The antibody Fv covered a surface of UPF0235 protein OQ273_21240, from Hoeflea prorocentri, formed by the C-terminal helix and neighbouring strands, where hydrophobic side chains lay between charged ones.

Target sequence: MVLNVRLTPGASVDDLPGIESGADGRSYLKARVRSVAEKGKANMALITLLSKRTGLAKSSIHIRSGGKSRLKTVFLACAAGRMKDILARLENRS

Starting Fv: VH: EVKLVESGGGLVQPGGSRKLSCAASGFTANDYYMAWVRQAPGKGPEWVAFILGRLGVKYYADTVTGRFTISRENAKNTLYLEMSSLRSEDTAMYYCARGLSPSIYDAFGAYWGQGTSVTVSS VL: DVVMTQTPLSLPVSLGDQASISCRSSQSLLNSNGYNYLHWYLQKPGQSPKLLIYKASNRFSGVPDRFSGSGSGTDFTLKISRVEAEDLGVYFCSQDYNVVQTFGGGTKLEIK

Here is the predicted structure of the unmutated complex.
Amino acid sequence: MVLNVRLTPGASVDDLPGIESGADGRSYLKARVRSVAEKGKANMALITLLSKRTGLAKSSIHIRSGGKSRLKTVFLACAAGRMKDILARLENRS
Amino acid sequence: EVKLVESGGGLVQPGGSRKLSCAASGFTANDYYMAWVRQAPGKGPEWVAFILGRLGVKYYADTVTGRFTISRENAKNTLYLEMSSLRSEDTAMYYCARGLSPSIYDAFGAYWGQGTSVTVSS
Amino acid sequence: DVVMTQTPLSLPVSLGDQASISCRSSQSLLNSNGYNYLHWYLQKPGQSPKLLIYKASNRFSGVPDRFSGSGSGTDFTLKISRVEAEDLGVYFCSQDYNVVQTFGGGTKLEIK
């Protein structure tokens, strides 16, 4: 499963506030992390946040592109039987 | 009233390309799980591609992976299927379908258009 | 992939008969949330499939109460209490337990 993520590092919270449309016509999962954008800290915090939200192990979450960019492509390695639950968790704010 | 109208079909040679459109009305396409489903003559339906909710996660059948691209244009409330490297086995009626509700836990194929025909022959 | 097997392939009836169509899946369609992700469609000649029953037993809007669905897990049944002319066509079961749908091969309900 491939996600487009817009990451805001150095925020006051660690959360997934919602989904927005980008100017490129793609939908982005918004992510805010307290960690700063240095030495991969924000990327590691994003992986932790997604792991906590989805219930996937961190080792199943891979930043495939945009490693230094705020616009990330993230791959979630998940079993087909888990896809509905993971999508529901990612699309809901609560 | 939920309405889905497919267009862009026709006759195409093997190896050719086509772009199908599905004009949606009565709902916001970006909020729903939507799909392209095809049906070859005398056969049952076959799922081709999904675009899933506001996240826009895309999923493709193995038979079309790498050749077909699903997308949507929110400004026009329209779903697309770009088809390339077309083969004779891609000959089918192509339907656009929407889920019952925005929830992933409701039926995916609750509303269907009337379809657009794609014929791949030399 | 989840394989859906429908029986019979053809079901000849007289108007007013009761009809029964069976669908079997290669794996359980019962989710931990208590729902069976099995749906029934009718396709009339020249038309797209129309949803009849979703999640095994729920009638879709506008579907007459002579249609009923039952079953759980791997075995499901669609019943029509009294067949009318507008009920003729091909019936499909489908599953969307996972994101990917698969459909049964169809059952043609036709006049004797």

Heavy-chain CDR-H2 lay against target Ile19, Leu29, Leu87 and Leu90 and hydrogen-bonded to target Glu91, while CDR-H3 and light-chain CDR-L3 met around target Lys84. Numbering is sequential along each chain. All structures and binding outcomes were computed predictions, not measurements.

## Mutant 1

Light-chain Tyr97Trp ranked level with the baseline, the starting Fv. The tyrosine had only grazed target Lys84, whereas the larger indole rested on target Ala80 and Gly81. Covering this loop brought no net benefit, and the change was dropped.

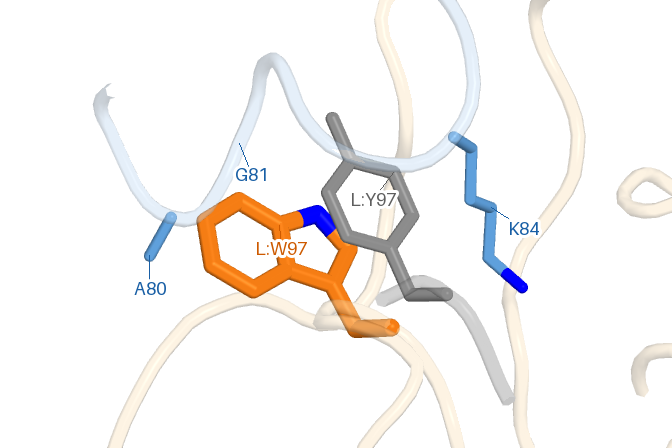
Light-chain Tyr97Trp, with the old side chain in gray, the new in orange, and target Ala80, Gly81 and Lys84 in blue. In every panel, a dashed line is a polar contact in that particular model; only those that persist from model to model count as bonds in the text.

## Mutant 2

Light-chain Tyr97His left predicted binding essentially unchanged and was not kept. Like tyrosine, histidine merely brushed target Lys84, suggesting that the choice of aromatic ring mattered little here.

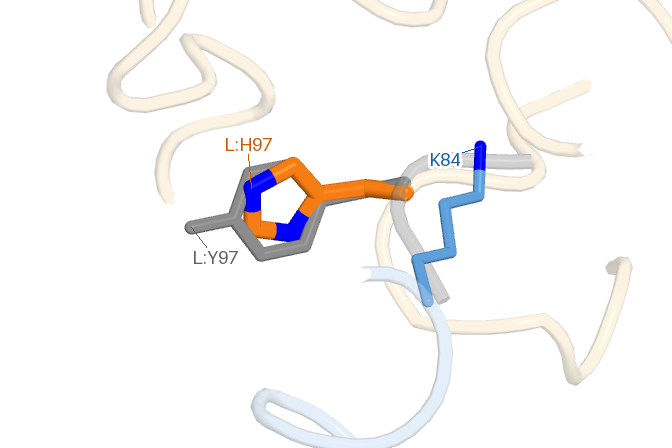
Light-chain Tyr97His beside target Lys84.

## Mutant 3

Heavy-chain Arg54Gln, Leu55Tyr and Tyr105Asn together ranked far worse than the baseline. Previously, heavy-chain Arg54 had bonded to the backbone of target Ile19, Leu55 had nestled among target Ile19, Leu29 and Leu90, and Tyr105 had covered target Lys84 and Ala88. The mutant could not be placed reliably, so its contacts offered no explanation.

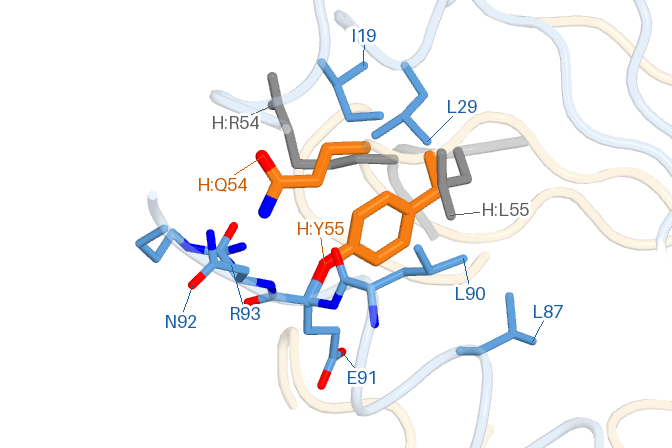
Heavy-chain Leu55Tyr and Arg54Gln near target Ile19, Leu29, Leu90 and Glu91.

## Mutant 4

With light-chain Tyr97Leu and Val100Pro, the modelled interface deteriorated sharply. The leucine skimmed target Gly81 and Lys84, and light-chain position 100 made no stable contact before or after. Across the site, heavy-chain Tyr33, Arg54 and Leu55 lost hydrogen bonds to target Glu91, so the harm may have been indirect.

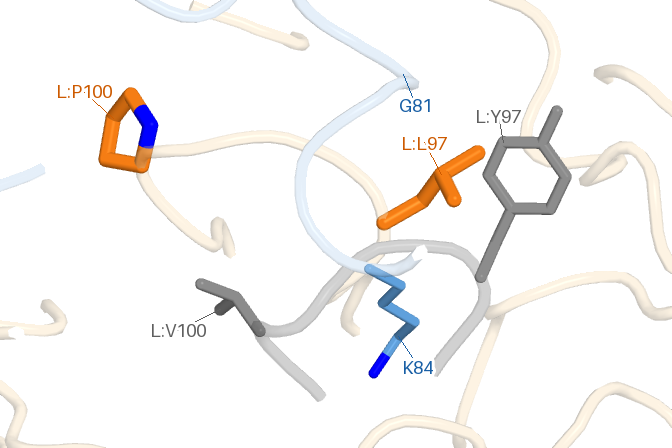
Light-chain Tyr97Leu and Val100Pro with target Gly81 and Lys84.

## Mutant 5

The combination of heavy-chain Arg54Tyr, Tyr59Ile and Tyr105Lys was predicted to bind far worse. The new tyrosine hydrogen-bonded to target Arg93 but lacked arginine's bond to the target Ile19 backbone. Isoleucine preserved contact with target Met83, whereas lysine surrendered the aromatic packing on target Lys84 and Ala88. Heavy-chain Leu55 also lost its backbone bond to target Glu91; any of these losses could have contributed.

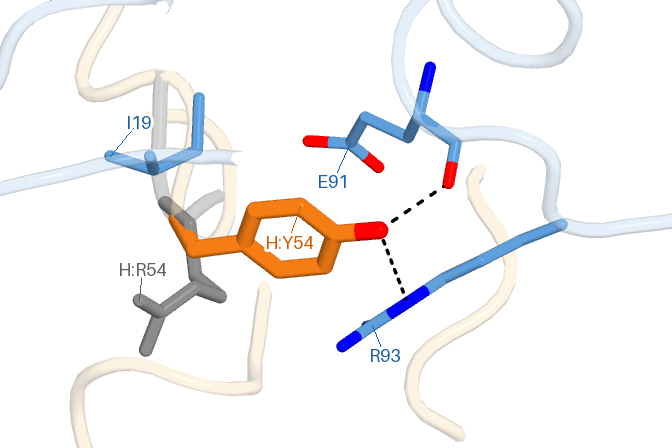
Heavy-chain Arg54Tyr among target Ile19, Glu91 and Arg93.

## Mutant 6

Heavy-chain Ile104Pro outperformed the baseline in silico and was carried forward. Isoleucine had leaned on target Lys84 alone. Proline kept that contact, reached target Leu87 and Ala88, and hydrogen-bonded to the lysine through its backbone. Its compact ring probably fitted the helix more closely and may have steadied CDR-H3.

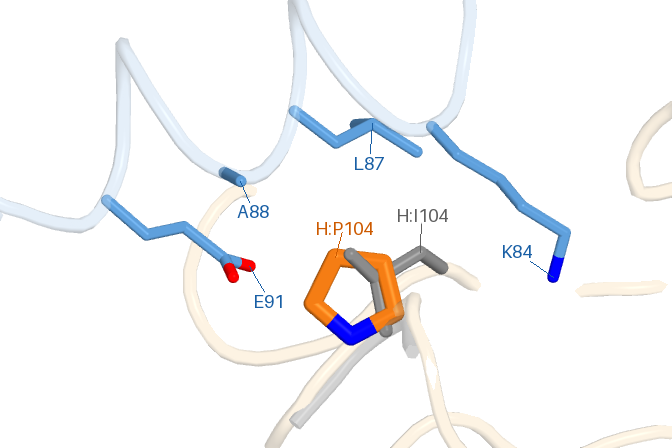
Heavy-chain Ile104Pro against target Lys84, Leu87 and Ala88.

## Mutant 7

Adding heavy-chain Asn30Ser and Leu52Tyr with light-chain Tyr97Leu gave a better predicted binder, which became the baseline. Heavy-chain Tyr52 retained leucine's contact with target Leu87 and extended to target Glu91, while light-chain Leu97 formed a backbone hydrogen bond to target Lys84. Heavy-chain Ser30 gave up marginal contacts with target Ser21 and Ser27, but its neighbour Asp31 gained a salt bridge to target Arg93. The separate contributions remained unresolved.

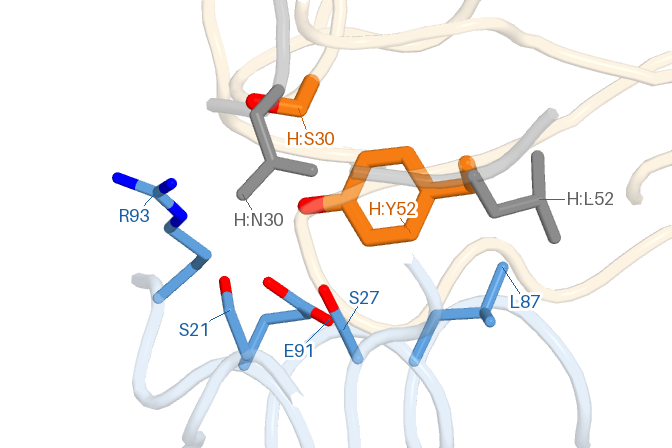
Heavy-chain Leu52Tyr and Asn30Ser with target Ser21, Ser27, Leu87, Glu91 and Arg93.

## Mutant 8

Heavy-chain Tyr52His, Leu55Ser and Pro102Asp underperformed heavily in silico. Histidine hydrogen-bonded to target Glu91, and aspartate replaced proline's packing on target Arg93 with a salt bridge. However, histidine left target Leu87, serine abandoned target Ile19, Leu29 and Leu90, and the pose shifted. The new polar bonds apparently could not repay the lost hydrophobic burial.

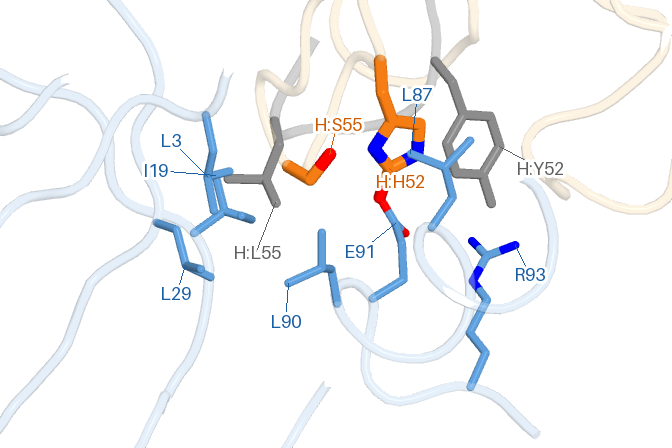
Heavy-chain Leu55Ser and Tyr52His facing target Ile19, Leu29, Leu87, Leu90 and Glu91.

## Mutant 9

A much poorer predicted binder resulted from heavy-chain Gly53Val and Leu55Val with light-chain Val99Leu. Heavy-chain Val53 met target Ser27, and light-chain Leu99 extended from target Met83 to Lys84 and Leu87. Yet heavy-chain Val55, shorter than leucine, no longer reached target Ile19 or Leu29, and heavy-chain Arg54 lost its backbone bond to target Glu91. These losses plausibly outweighed the added packing.

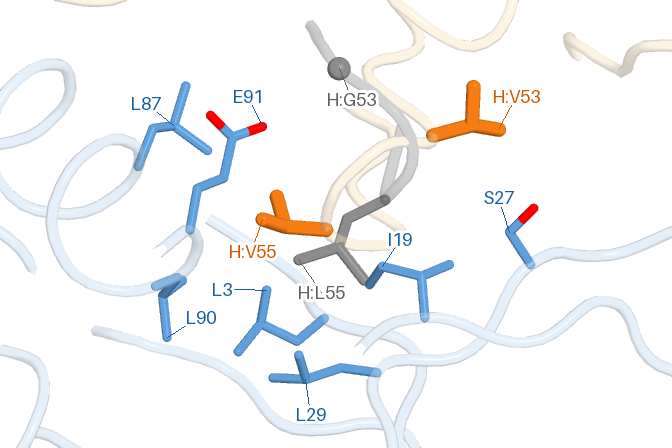
Heavy-chain Leu55Val and Gly53Val near target Ile19, Ser27, Leu29, Leu90 and Glu91.

## Mutant 10

Heavy-chain Tyr33Ile with Gly53Val ranked far below the baseline. Neither position engaged the target appreciably before or after, but heavy-chain Arg54 lost its backbone bond to target Glu91, and heavy-chain Leu55 left target Leu29. Both mutants carrying Gly53Val fared badly, so glycine may have permitted a favourable CDR-H2 conformation, although that change was never tested alone.

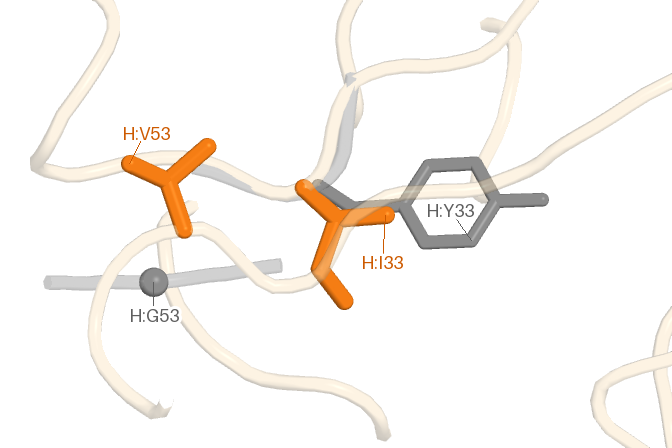
Heavy-chain Gly53Val and Tyr33Ile, with the old binder superposed on the new pose.

## Mutant 11

Light-chain Val100Pro and Gln101Phe improved the modelled interface, and both entered the baseline. Neither original residue had made a lasting contact, nor did proline, but phenylalanine settled on target Met83, whose thioether suits aromatic rings. Heavy-chain Phe50 joined it there. The baseline now held both changes from mutant 4, indicating that their effect depended on the surrounding sequence.

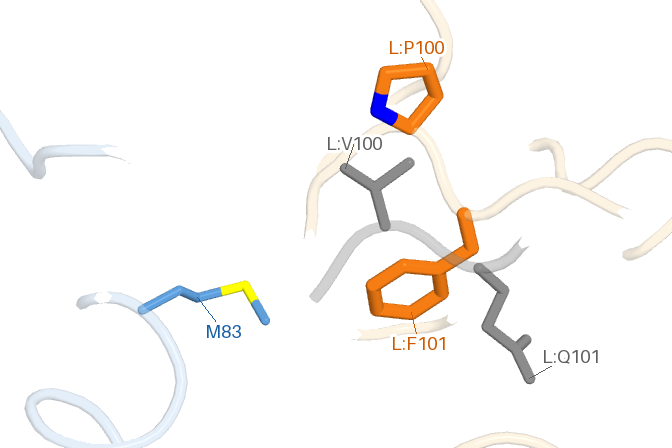
Light-chain Gln101Phe and Val100Pro with target Met83.

## Mutant 12

Heavy-chain Val57Met was predicted to bind worse. Methionine kept valine's contacts with target Met1 and Leu87 and added target Val2, Leu3 and Leu90, while light-chain Val99 slipped off target Met83. That loss, or the cost of ordering a flexible side chain, may have outweighed the wider reach.

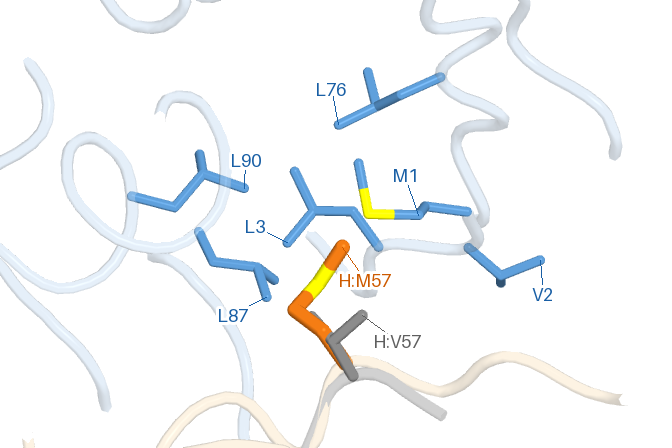
Heavy-chain Val57Met among target Met1, Val2, Leu3, Leu87 and Leu90.

## Mutant 13

Pairing heavy-chain Asp31Gln with light-chain Leu97Asp made the modelled interface deteriorate greatly. Neutral glutamine forfeited the salt bridge to target Arg93. The new aspartate, like the leucine before it, only grazed the target, lying near target Ala80, Gly81 and Lys84 without forming a salt bridge. Either change could have been costly.

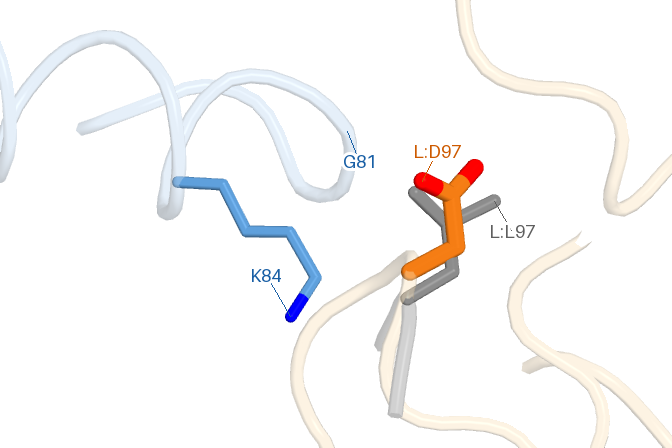
Light-chain Leu97Asp beside target Gly81 and Lys84.

## Mutant 14

Heavy-chain Asp31Gln and Leu55Tyr underperformed in silico. Tyrosine retained leucine's contacts and added target Gly18, but glutamine again broke the salt bridge to target Arg93, and heavy-chain Arg54 lost its backbone bond to target Ser27. The hydrophobic patch thus seemed able to accommodate a ring, perhaps at some cost to the loop's fit.

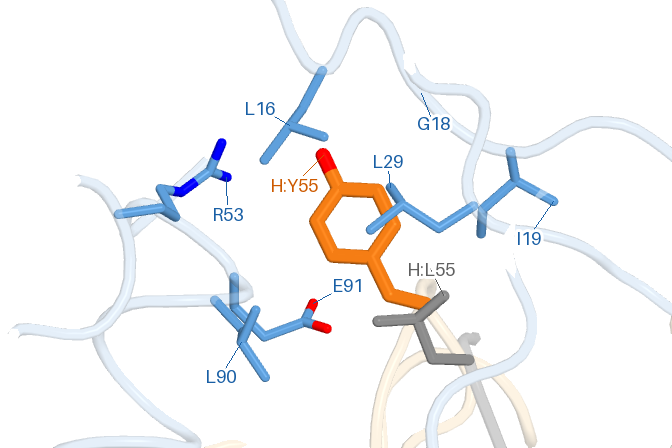
Heavy-chain Leu55Tyr with target Gly18, Ile19, Leu29, Leu90 and Glu91.

## Mutant 15

Heavy-chain Tyr52Phe ranked far worse. Without the hydroxyl, the ring stayed on target Leu87 but exchanged target Glu91 for Met83. Heavy-chain Phe50 lost that methionine, heavy-chain Asp31 lost its salt bridge, and heavy-chain Tyr33 switched its hydrogen bond from target Lys84 to Glu91. The hydroxyl may have oriented the ring, although it made no hydrogen bond to the target in the baseline.

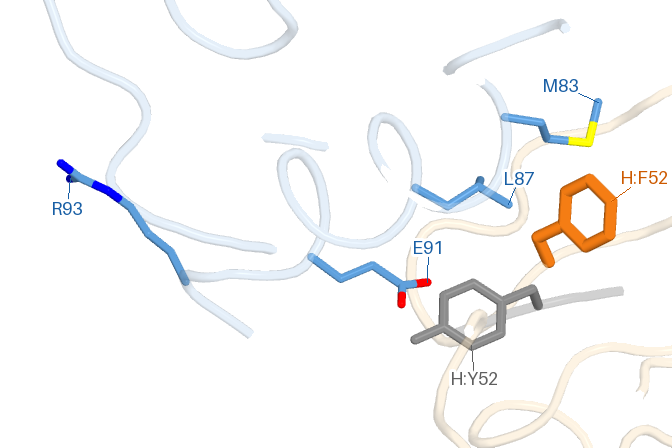
Heavy-chain Tyr52Phe near target Met83, Leu87, Glu91 and Arg93.

## Final design and target preferences

The best design was mutant 11, which ranked far better than the starting Fv. It carried heavy-chain Asn30Ser, Leu52Tyr and Ile104Pro, and light-chain Tyr97Leu, Val100Pro and Gln101Phe.

Final Fv: VH: EVKLVESGGGLVQPGGSRKLSCAASGFTASDYYMAWVRQAPGKGPEWVAFIYGRLGVKYYADTVTGRFTISRENAKNTLYLEMSSLRSEDTAMYYCARGLSPSPYDAFGAYWGQGTSVTVSS VL: DVVMTQTPLSLPVSLGDQASISCRSSQSLLNSNGYNYLHWYLQKPGQSPKLLIYKASNRFSGVPDRFSGSGSGTDFTLKISRVEAEDLGVYFCSQDLNVPFTFGGGTKLEIK

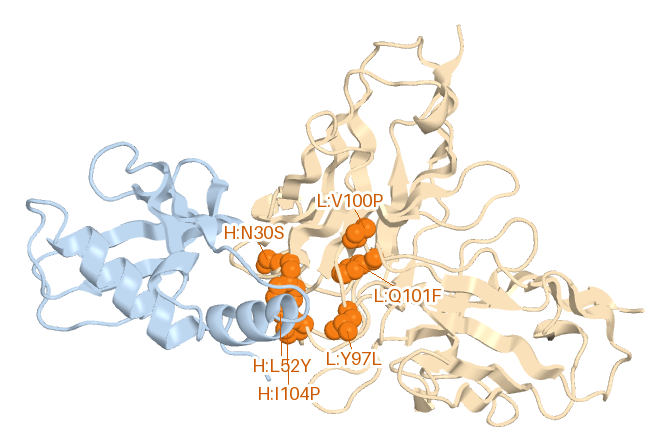
The final complex, with the target in pale blue, the binder in pale orange and the changed side chains as orange spheres.

The predictions favoured close packing along the target helix: heavy-chain Pro104 on target Leu87 and Ala88, heavy-chain Tyr52 across target Leu87 and Glu91, and aromatics such as light-chain Phe101 around target Met83. Heavy-chain Leu55 supplied the hydrophobic reach to target Ile19, Leu29 and Leu90. The favoured design also paired the bordering charges: target Lys84 with light-chain Asp96, target Arg93 with heavy-chain Asp31, and target Glu91 with the backbone of heavy-chain Arg54 and Leu55.

In the heavy chain, single changes supported proline at 104 and argued against phenylalanine at 52 and methionine at 57. Combined changes suggested, less certainly, avoiding a shorter side chain at 55 or the replacement of Asp31, Gly53, Arg54 or Tyr105. Extra contacts alone did not ensure better predicted binding, and every mutant seen to lose a backbone hydrogen bond to target Glu91 ranked far worse.